Walking the interface of a minibinder on dehydrogenase/reductase (SDR family) member 9

The binder covers an exposed strand of the target, residues Val6 to Asn14, and the helices beside it. This surface is mostly greasy: Val6, Leu8, Leu9 and Ile11 lie along the strand, and Val46, Val50 and Leu53 along a neighboring helix. Polar features break it up, among them Asn10 and Asn13 on the strand, Asp45 on the helix, and Lys56 and Lys58 near its end. The loop leading into the strand adds His5 and the aromatic ring of Phe4.

The target is dehydrogenase/reductase (SDR family) member 9 from Percomorphaceae, possibly one domain of it. Its family consists of enzymes that use NAD(H) or NADP(H) as a cofactor.

Target sequence: LHVFHVALLNIMNNAGVGTPSGPCDWLNVEDYKSMLAVNLNGVIDVTLSVLQLIKKAKGRVVNVASVFGRISPFGGPYCVSKYGVEAFNDSLRLNVAPFGVKVLCIEPGFFKTSMSDTAVLKSNMKKLWDRLPQETKDDYGPAFLDIMLEQMDERSRQFTDGDLMKVVSCMEHAISALHPRYRYSPGWDAKFFWLPLSYMPSCLVDRFFLRYTPHPKVSVL

The binder is a 92-residue minibinder. Its first strand, roughly Ser28 to Ile35, pairs backbone to backbone with the target strand, while its first helix lays side chains against the target's helix and strand. A second helix, near the end of the chain, sits close to Phe4.

Starting binder sequence: SLPRVEEKIFRQLVLGLASEFADVGSASTMLEALIDGRLVSITFERRRDPDSGRPIITVLIGSPDSDEIEELVFDADDDIDAMVDRVLEALA

Structures and effects alike were computed from modelled interfaces; nothing here was measured in an experiment. Each round below was compared with the reference, meaning the best design up to that point.

1. The first substitution was Leu88 to Glu, in the second helix. Leu88 had no steady contact with the target. The change was predicted to leave binding about the same, so the reference stayed. In the model, Glu88 rested against target Phe4, and binder Gln12 gained a contact with Ser49. Glutamate's charge gains little from a greasy ring, which may be why the added contact brought no benefit.

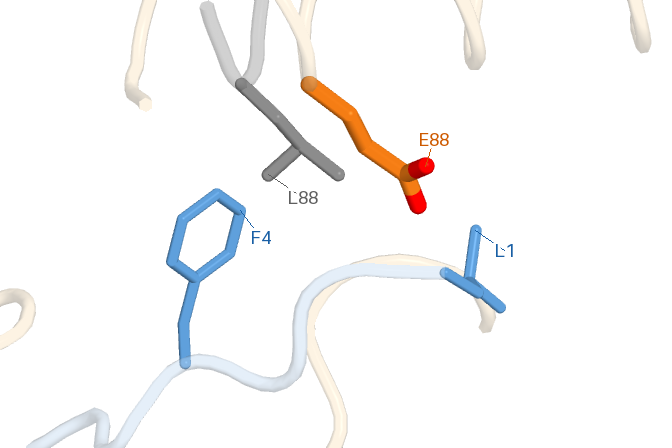
Leu88 to Glu, with the old side chain in gray, the new one in orange and target residues Leu1 and Phe4 in blue. In every panel, a dashed line is a polar contact in that particular model; a bond that most other predictions lack is treated as absent in the text.

2. Four substitutions came together: Phe10 to Val, Ala27 to Leu, Ile35 to Leu and Leu88 to Ala. Phe10 had packed on target Val6, Ala27 on Ala15, and Ile35 on Phe4 and Val6; Leu88 had no steady contact. The set underperformed the reference in silico and was dropped. Val10 lost its contact, Leu27 reached Gly42 as well as Ala15, Leu35 kept only Phe4, and Ala88 touched nothing steadily. Binder Glu6, Gln12 and Phe21 picked up new contacts, with Phe4, Ser49 and Ala37. Valine may simply be too small to replace Phe10, but the four effects cannot be separated.

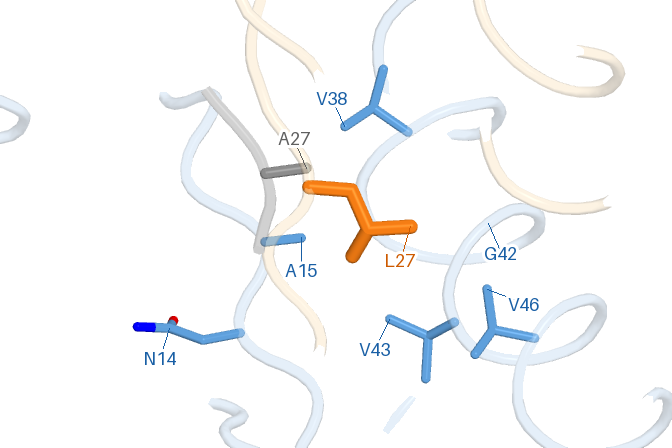
Ala27 to Leu, shown with target residues Asn14, Ala15, Val38, Gly42, Val43 and Val46.

3. Next came Glu7 to Met, at the start of the first helix. The Glu7 side chain had hydrogen-bonded to the backbone of target His2 and packed on His2 and Phe4. Binding was predicted to be essentially unchanged, and the reference was kept. Met7 made no steady contact, and binder Leu13 lost its contact with Val50. Since these losses cost almost nothing, the original hydrogen bond probably contributed little.

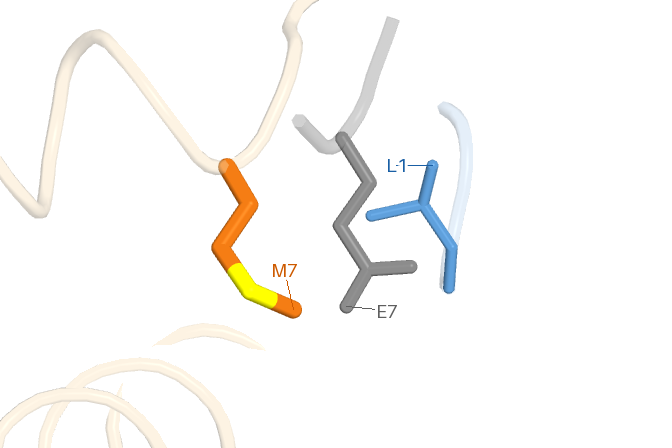
Glu7 to Met, with the old binder laid onto the new pose and target residue Leu1 drawn.

4. Val24 to Ala trimmed a side chain at the far end of the first helix. Val24 had only grazed target Val17, Thr19 and Val38. The modelled interface neither improved nor deteriorated noticeably, and the reference stood. Ala24 had no steady contact. Removing a little bulk from so marginal a position would be expected to matter little.

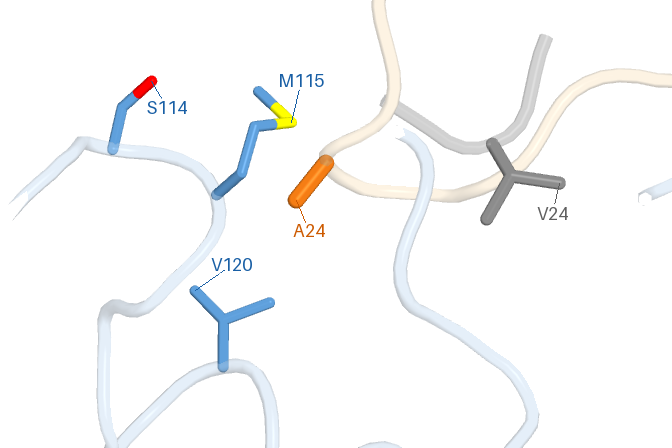
Val24 to Ala, with the old binder laid onto the new pose and target residues Ser114, Met115 and Val120 drawn.

5. This round combined Val5 to Phe, Glu7 to His, Glu32 to Trp and Asp36 to Ala. Val5 had packed on target Val6, and Glu7 had held His2 and Phe4. Glu32 paired through its backbone with Leu9 and Asn10 and had a further hydrogen bond to Asn10. Asp36 bonded to His5 through its backbone, and its side chain to the His5 backbone. The combination was predicted to diminish binding severely, and the reference remained. The model no longer placed the binder with confidence, so no new contacts can be read. Bulky Trp32 and the loss of the Asp36 carboxylate are both plausible culprits, but neither was tested alone.

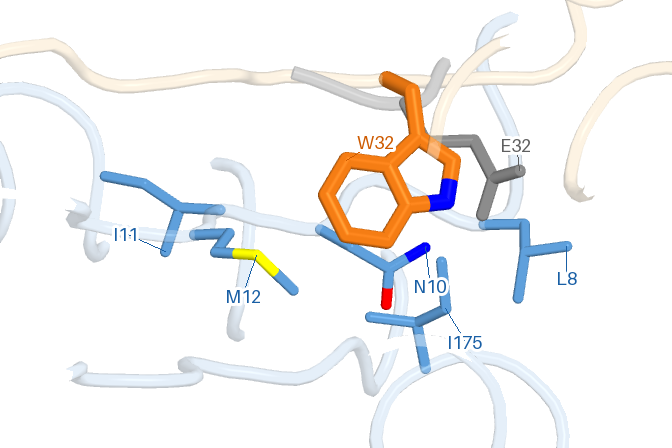
Glu32 to Trp, shown with target residues Leu8, Asn10, Ile11, Met12 and Ile175.

6. The substitutions here were Phe10 to Asn, Leu31 to Trp, Glu32 to Gln and Leu91 to Met. Phe10 sat on target Val6, Leu31 on Leu8 and Ile11, and Glu32 was bonded to Leu9 and Asn10 as before; Leu91 only brushed Phe4. The set was computed to be unfavorable, and the reference did not change. Asn10 merely skimmed Val6, Trp31 kept both of its partners, Gln32 kept its hydrogen bonds, and Met91 had no steady contact. Binder Ser26 also lost its backbone bond with Gly16. Polar asparagine is a poor match for Val6, which may account for part of the loss.

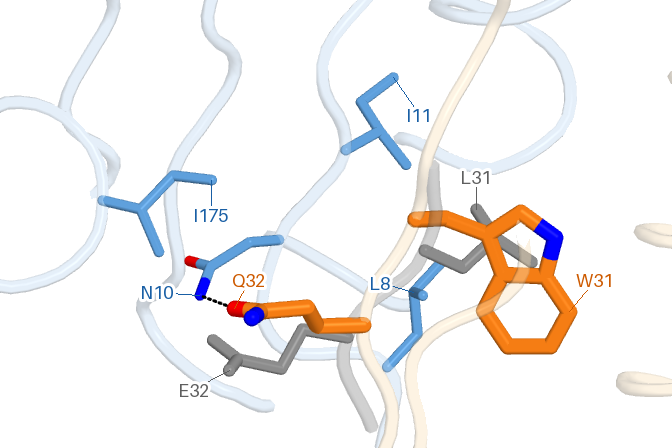
Glu32 to Gln and Leu31 to Trp, shown with target residues Leu8, Asn10, Ile11 and Ile175.

7. Leu13 to Ala, Leu15 to Ala, Glu32 to Gln and Leu88 to Met were made together. Leu13 had packed on target Val50 and Glu32 had bonded to Leu9 and Asn10, while Leu15 and Leu88 lacked steady contacts. This set outperformed the reference in silico and became the new reference. Ala13 only grazed Val50 and Leu53, Ala15 touched nothing steadily, Gln32 kept its hydrogen bonds, and Met88 packed on Phe4. The Ser26 bond with Gly16 was lost. Greasy Met88 against Phe4 may have helped, but the contacts do not show which substitution mattered.

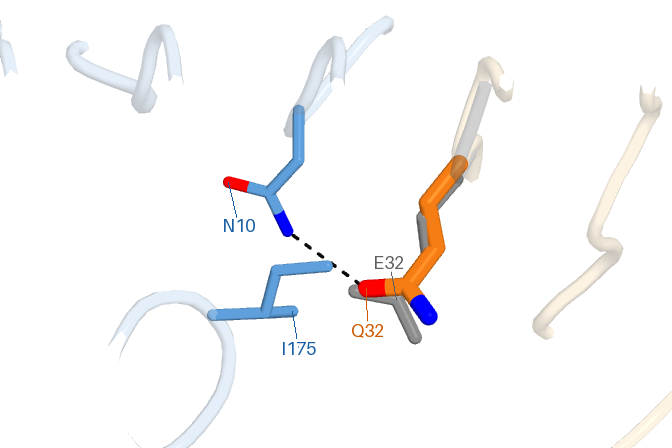
Glu32 to Gln, shown with target residues Asn10 and Ile175.

8. Leu2 to Ala altered the loop before the first helix, where Leu2 had packed on target Ala7. The effect was predicted to be negligible, and the reference was retained. Ala2 had no steady contact, and binder Val5 lost Val6, but Arg4 gained Val3 and Phe10 gained Leu53. These small gains may have offset the losses.

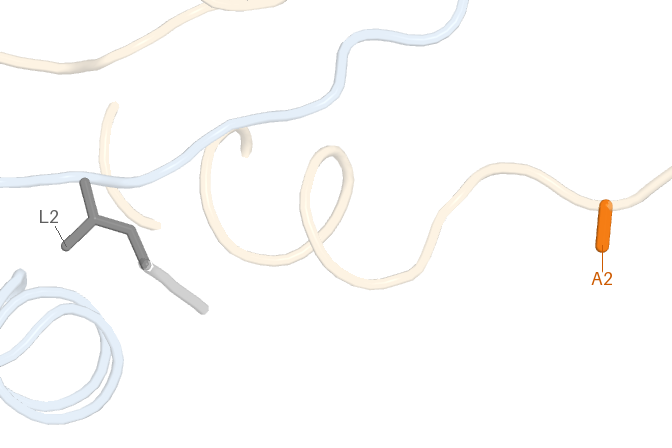
Leu2 to Ala, with the old binder laid onto the new pose and no target residue close enough to be drawn.

9. Glu20 to Ile changed the middle of the first helix. Glu20 had packed on target Asp45 and Val46, placing its negative charge close to that of Asp45. The substitution was predicted to boost binding, and it was carried forward as the reference. Ile20 kept both partners; binder Ser26 gained Gly42 and Leu34 gained a backbone bond with Leu8, while Ile35 lost Val6. Relief from the repulsion between like charges is the likeliest reason.

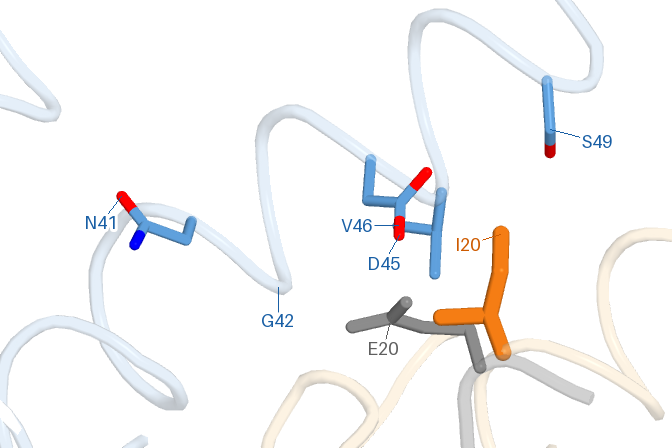
Glu20 to Ile, shown with target residues Asn41, Gly42, Asp45, Val46 and Ser49.

10. Val5 to Leu, Phe21 to Ile, Thr29 to Val and Gln32 to Arg were combined. Val5 had bonded to the Val6 backbone through its own and packed on Val6 and Leu53. Phe21 had packed on Val46. Thr29 had packed on Ile11 and Val46 and hydrogen-bonded to Asn13, and Gln32 had bonded to Asn10 through its backbone and once more besides. The complex was predicted to be strongly destabilized, and the reference held. The binder shifted: Leu5 and Ile21 lost steady contact, Val29 kept only Val46, and Arg32 just grazed Ala7, Ile175 and Ser176. Glu6 formed a salt bridge with Lys56 and Phe10 reached Phe4, but Leu2, Pro3 and Arg4 lost their contacts with Ala7, Ala57 and His5. Losing the polar bonds at 29 and 32 probably hurt, though the shares are unknown.

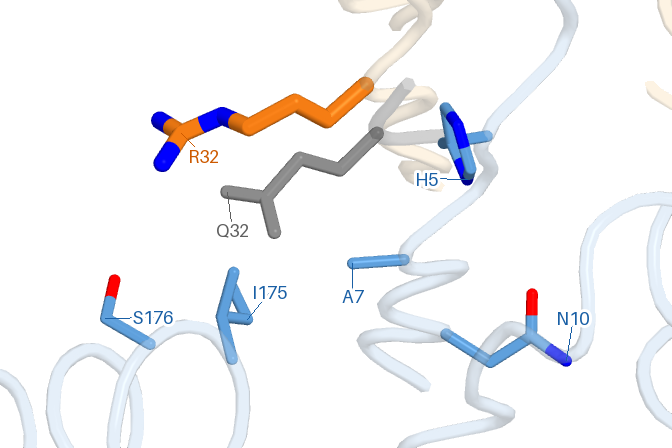
Gln32 to Arg, shown with target residues His5, Ala7, Asn10, Ile175 and Ser176.

11. Thr29 to Val was then made alone. Thr29 had packed on target Ile11 and Val46 and hydrogen-bonded to Asn13. The modelled interface deteriorated, and the reference was unchanged. Val29 still packed on Ile11 and Val46, and on Asn13 too, but without the hydrogen bond. Nearby, Leu31 and Ala33 gained Leu8 and Gln32 gained a backbone bond with Leu9, whereas Arg4, Phe10 and Phe21 lost contacts with His5, Leu9 and Val46. Valine is close to threonine in size but has no hydroxyl, so the lost bond to Asn13 is a likely cause.

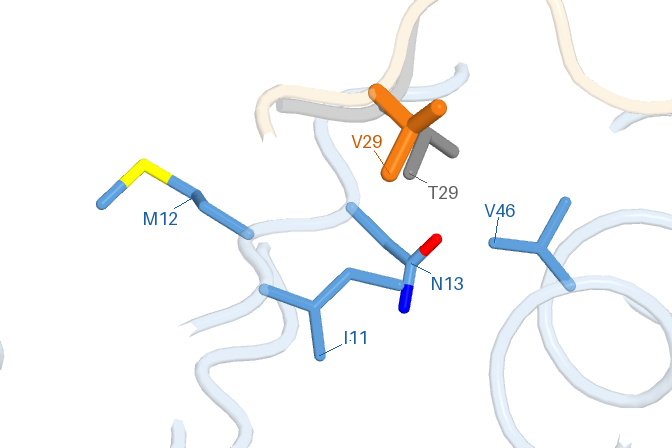
Thr29 to Val, shown with target residues Ile11, Met12, Asn13 and Val46.

12. Leu34 to Ile swapped one greasy strand residue for another. Leu34 had paired through its backbone with target Ala7 and Leu8 and packed on Ala7. In silico the two versions were nearly level, and the reference was kept. Ile34 retained only the backbone bond with Ala7. Elsewhere, Arg4 lost its hydrogen bond to His5, Val5 its packing on Val6, and Glu7 its side-chain bond to the Phe4 backbone. The contacts alone would suggest a loss, so they do not explain the even result.

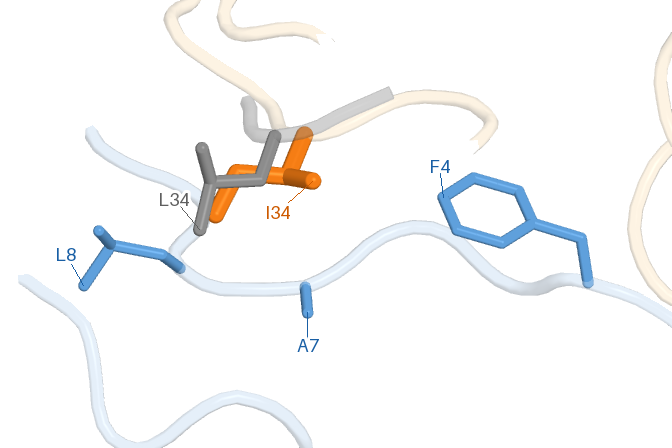
Leu34 to Ile, shown with target residues Phe4, Ala7 and Leu8.

13. Phe10 to Lys put a positive charge where Phe10 had packed on target Val6 and Leu9. It was computed to be highly unfavorable, and the reference stayed in place. The pose shifted. Lys10 kept Val6 but lost Leu9, and Leu2, Pro3 and Arg4 lost their contacts with Ala7, Ala57 and His5. A charged side chain is a likely misfit in so greasy a spot.

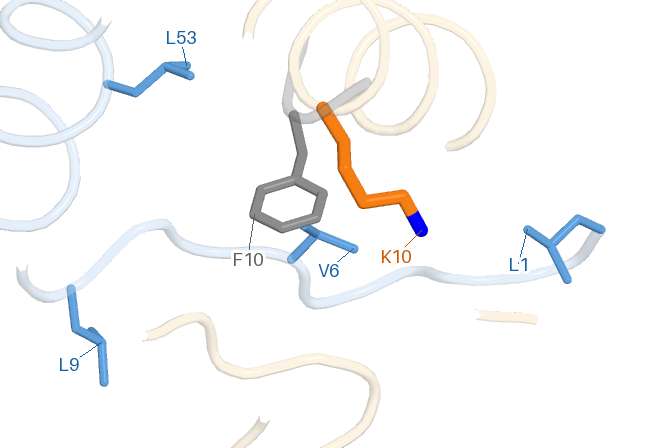
Phe10 to Lys, shown with target residues Leu1, Val6, Leu9 and Leu53.

14. Ile9 to Asp and Asp23 to Glu were made together in the first helix. Ile9 had packed on target Leu53; Asp23 had no steady contact. The pair was predicted to stabilize the complex and became the new reference. Asp9 still packed on Leu53, and Glu23 remained without contact. Binder Leu31 exchanged Leu9 for Ile11, and Ala92 lost Phe4. A negative charge at position 9 may suit the nearby Lys56, although no salt bridge appeared in the model.

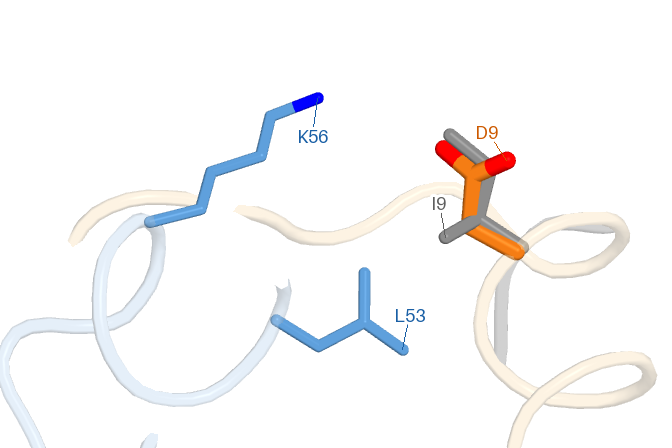
Ile9 to Asp, shown with target residues Leu53 and Lys56.

15. Ala18 to Leu enlarged a first-helix residue that had no steady target contact. Predicted binding barely moved, and the reference was not replaced. Leu18 touched nothing steadily either. Leu31 and Ala33 gained Leu8 and Gln32 gained a backbone bond with Leu9, while Asp9, Phe10 and Ala13 lost Leu53, Leu9 and Val50. A side chain that does not reach the target has little direct means of helping.

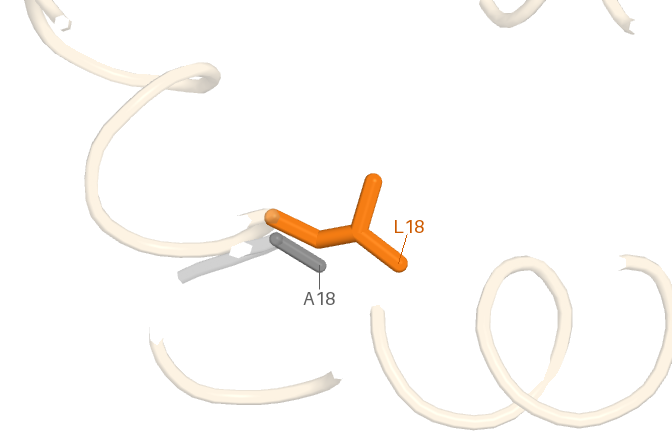
Ala18 to Leu, with no target residue close enough to be drawn.

The best design overall was therefore the one from round 14. It carries Ile9 to Asp, Leu13 to Ala, Leu15 to Ala, Glu20 to Ile, Asp23 to Glu, Glu32 to Gln and Leu88 to Met, and it is predicted to bind far better than the starting design.

Final binder sequence: SLPRVEEKDFRQAVAGLASIFAEVGSASTMLQALIDGRLVSITFERRRDPDSGRPIITVLIGSPDSDEIEELVFDADDDIDAMVDRVMEALA

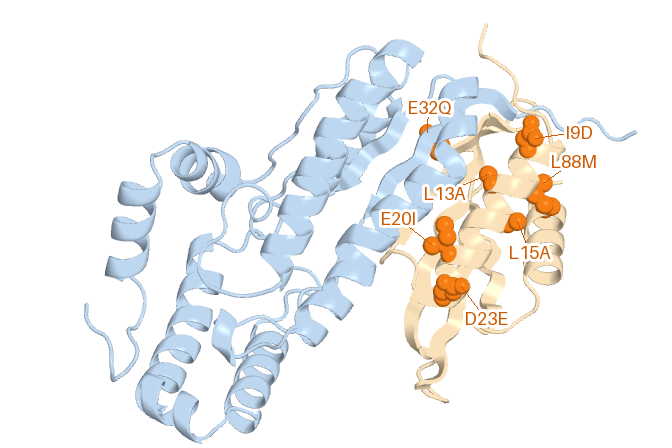
The whole final complex, with the target in pale blue, the binder in pale orange and the side chains that differ from the start as orange spheres.

What this target wants from a binder, as far as the predictions go, is a well-paired strand backed by a greasy helix face. Along the strand, backbone pairing from Ser28 to Asp36 carries much of the interface. Position 29 favors threonine, which can both pack and hydrogen-bond to Asn13; valine alone was worse. Position 32 favors a side chain that can bond to Asn10. Glutamine kept that bond in both a weaker and a stronger set, whereas tryptophan and arginine appeared only in sets that did much worse.

On the helix, position 10 calls for a large aromatic residue against Val6 and Leu9. Lysine alone was strongly unfavorable there, and valine and asparagine both belonged to losing sets. Position 20 favors a greasy side chain beside Val46, and a negative charge near Asp45 is best avoided. An acid at position 9, near Lys56, looks promising, but it was tested only together with a change at 23. Methionine at 88 can pack on Phe4, though its own contribution is also unproven.

Other positions look tolerant: 2, 7, 24 and 34 each accepted one single substitution with little predicted change, as did 18, which lies off the interface. The predictions therefore favor protecting Phe10 and Thr29 first, matching charge to the target's local charge, and testing grouped changes one at a time before trusting any of them.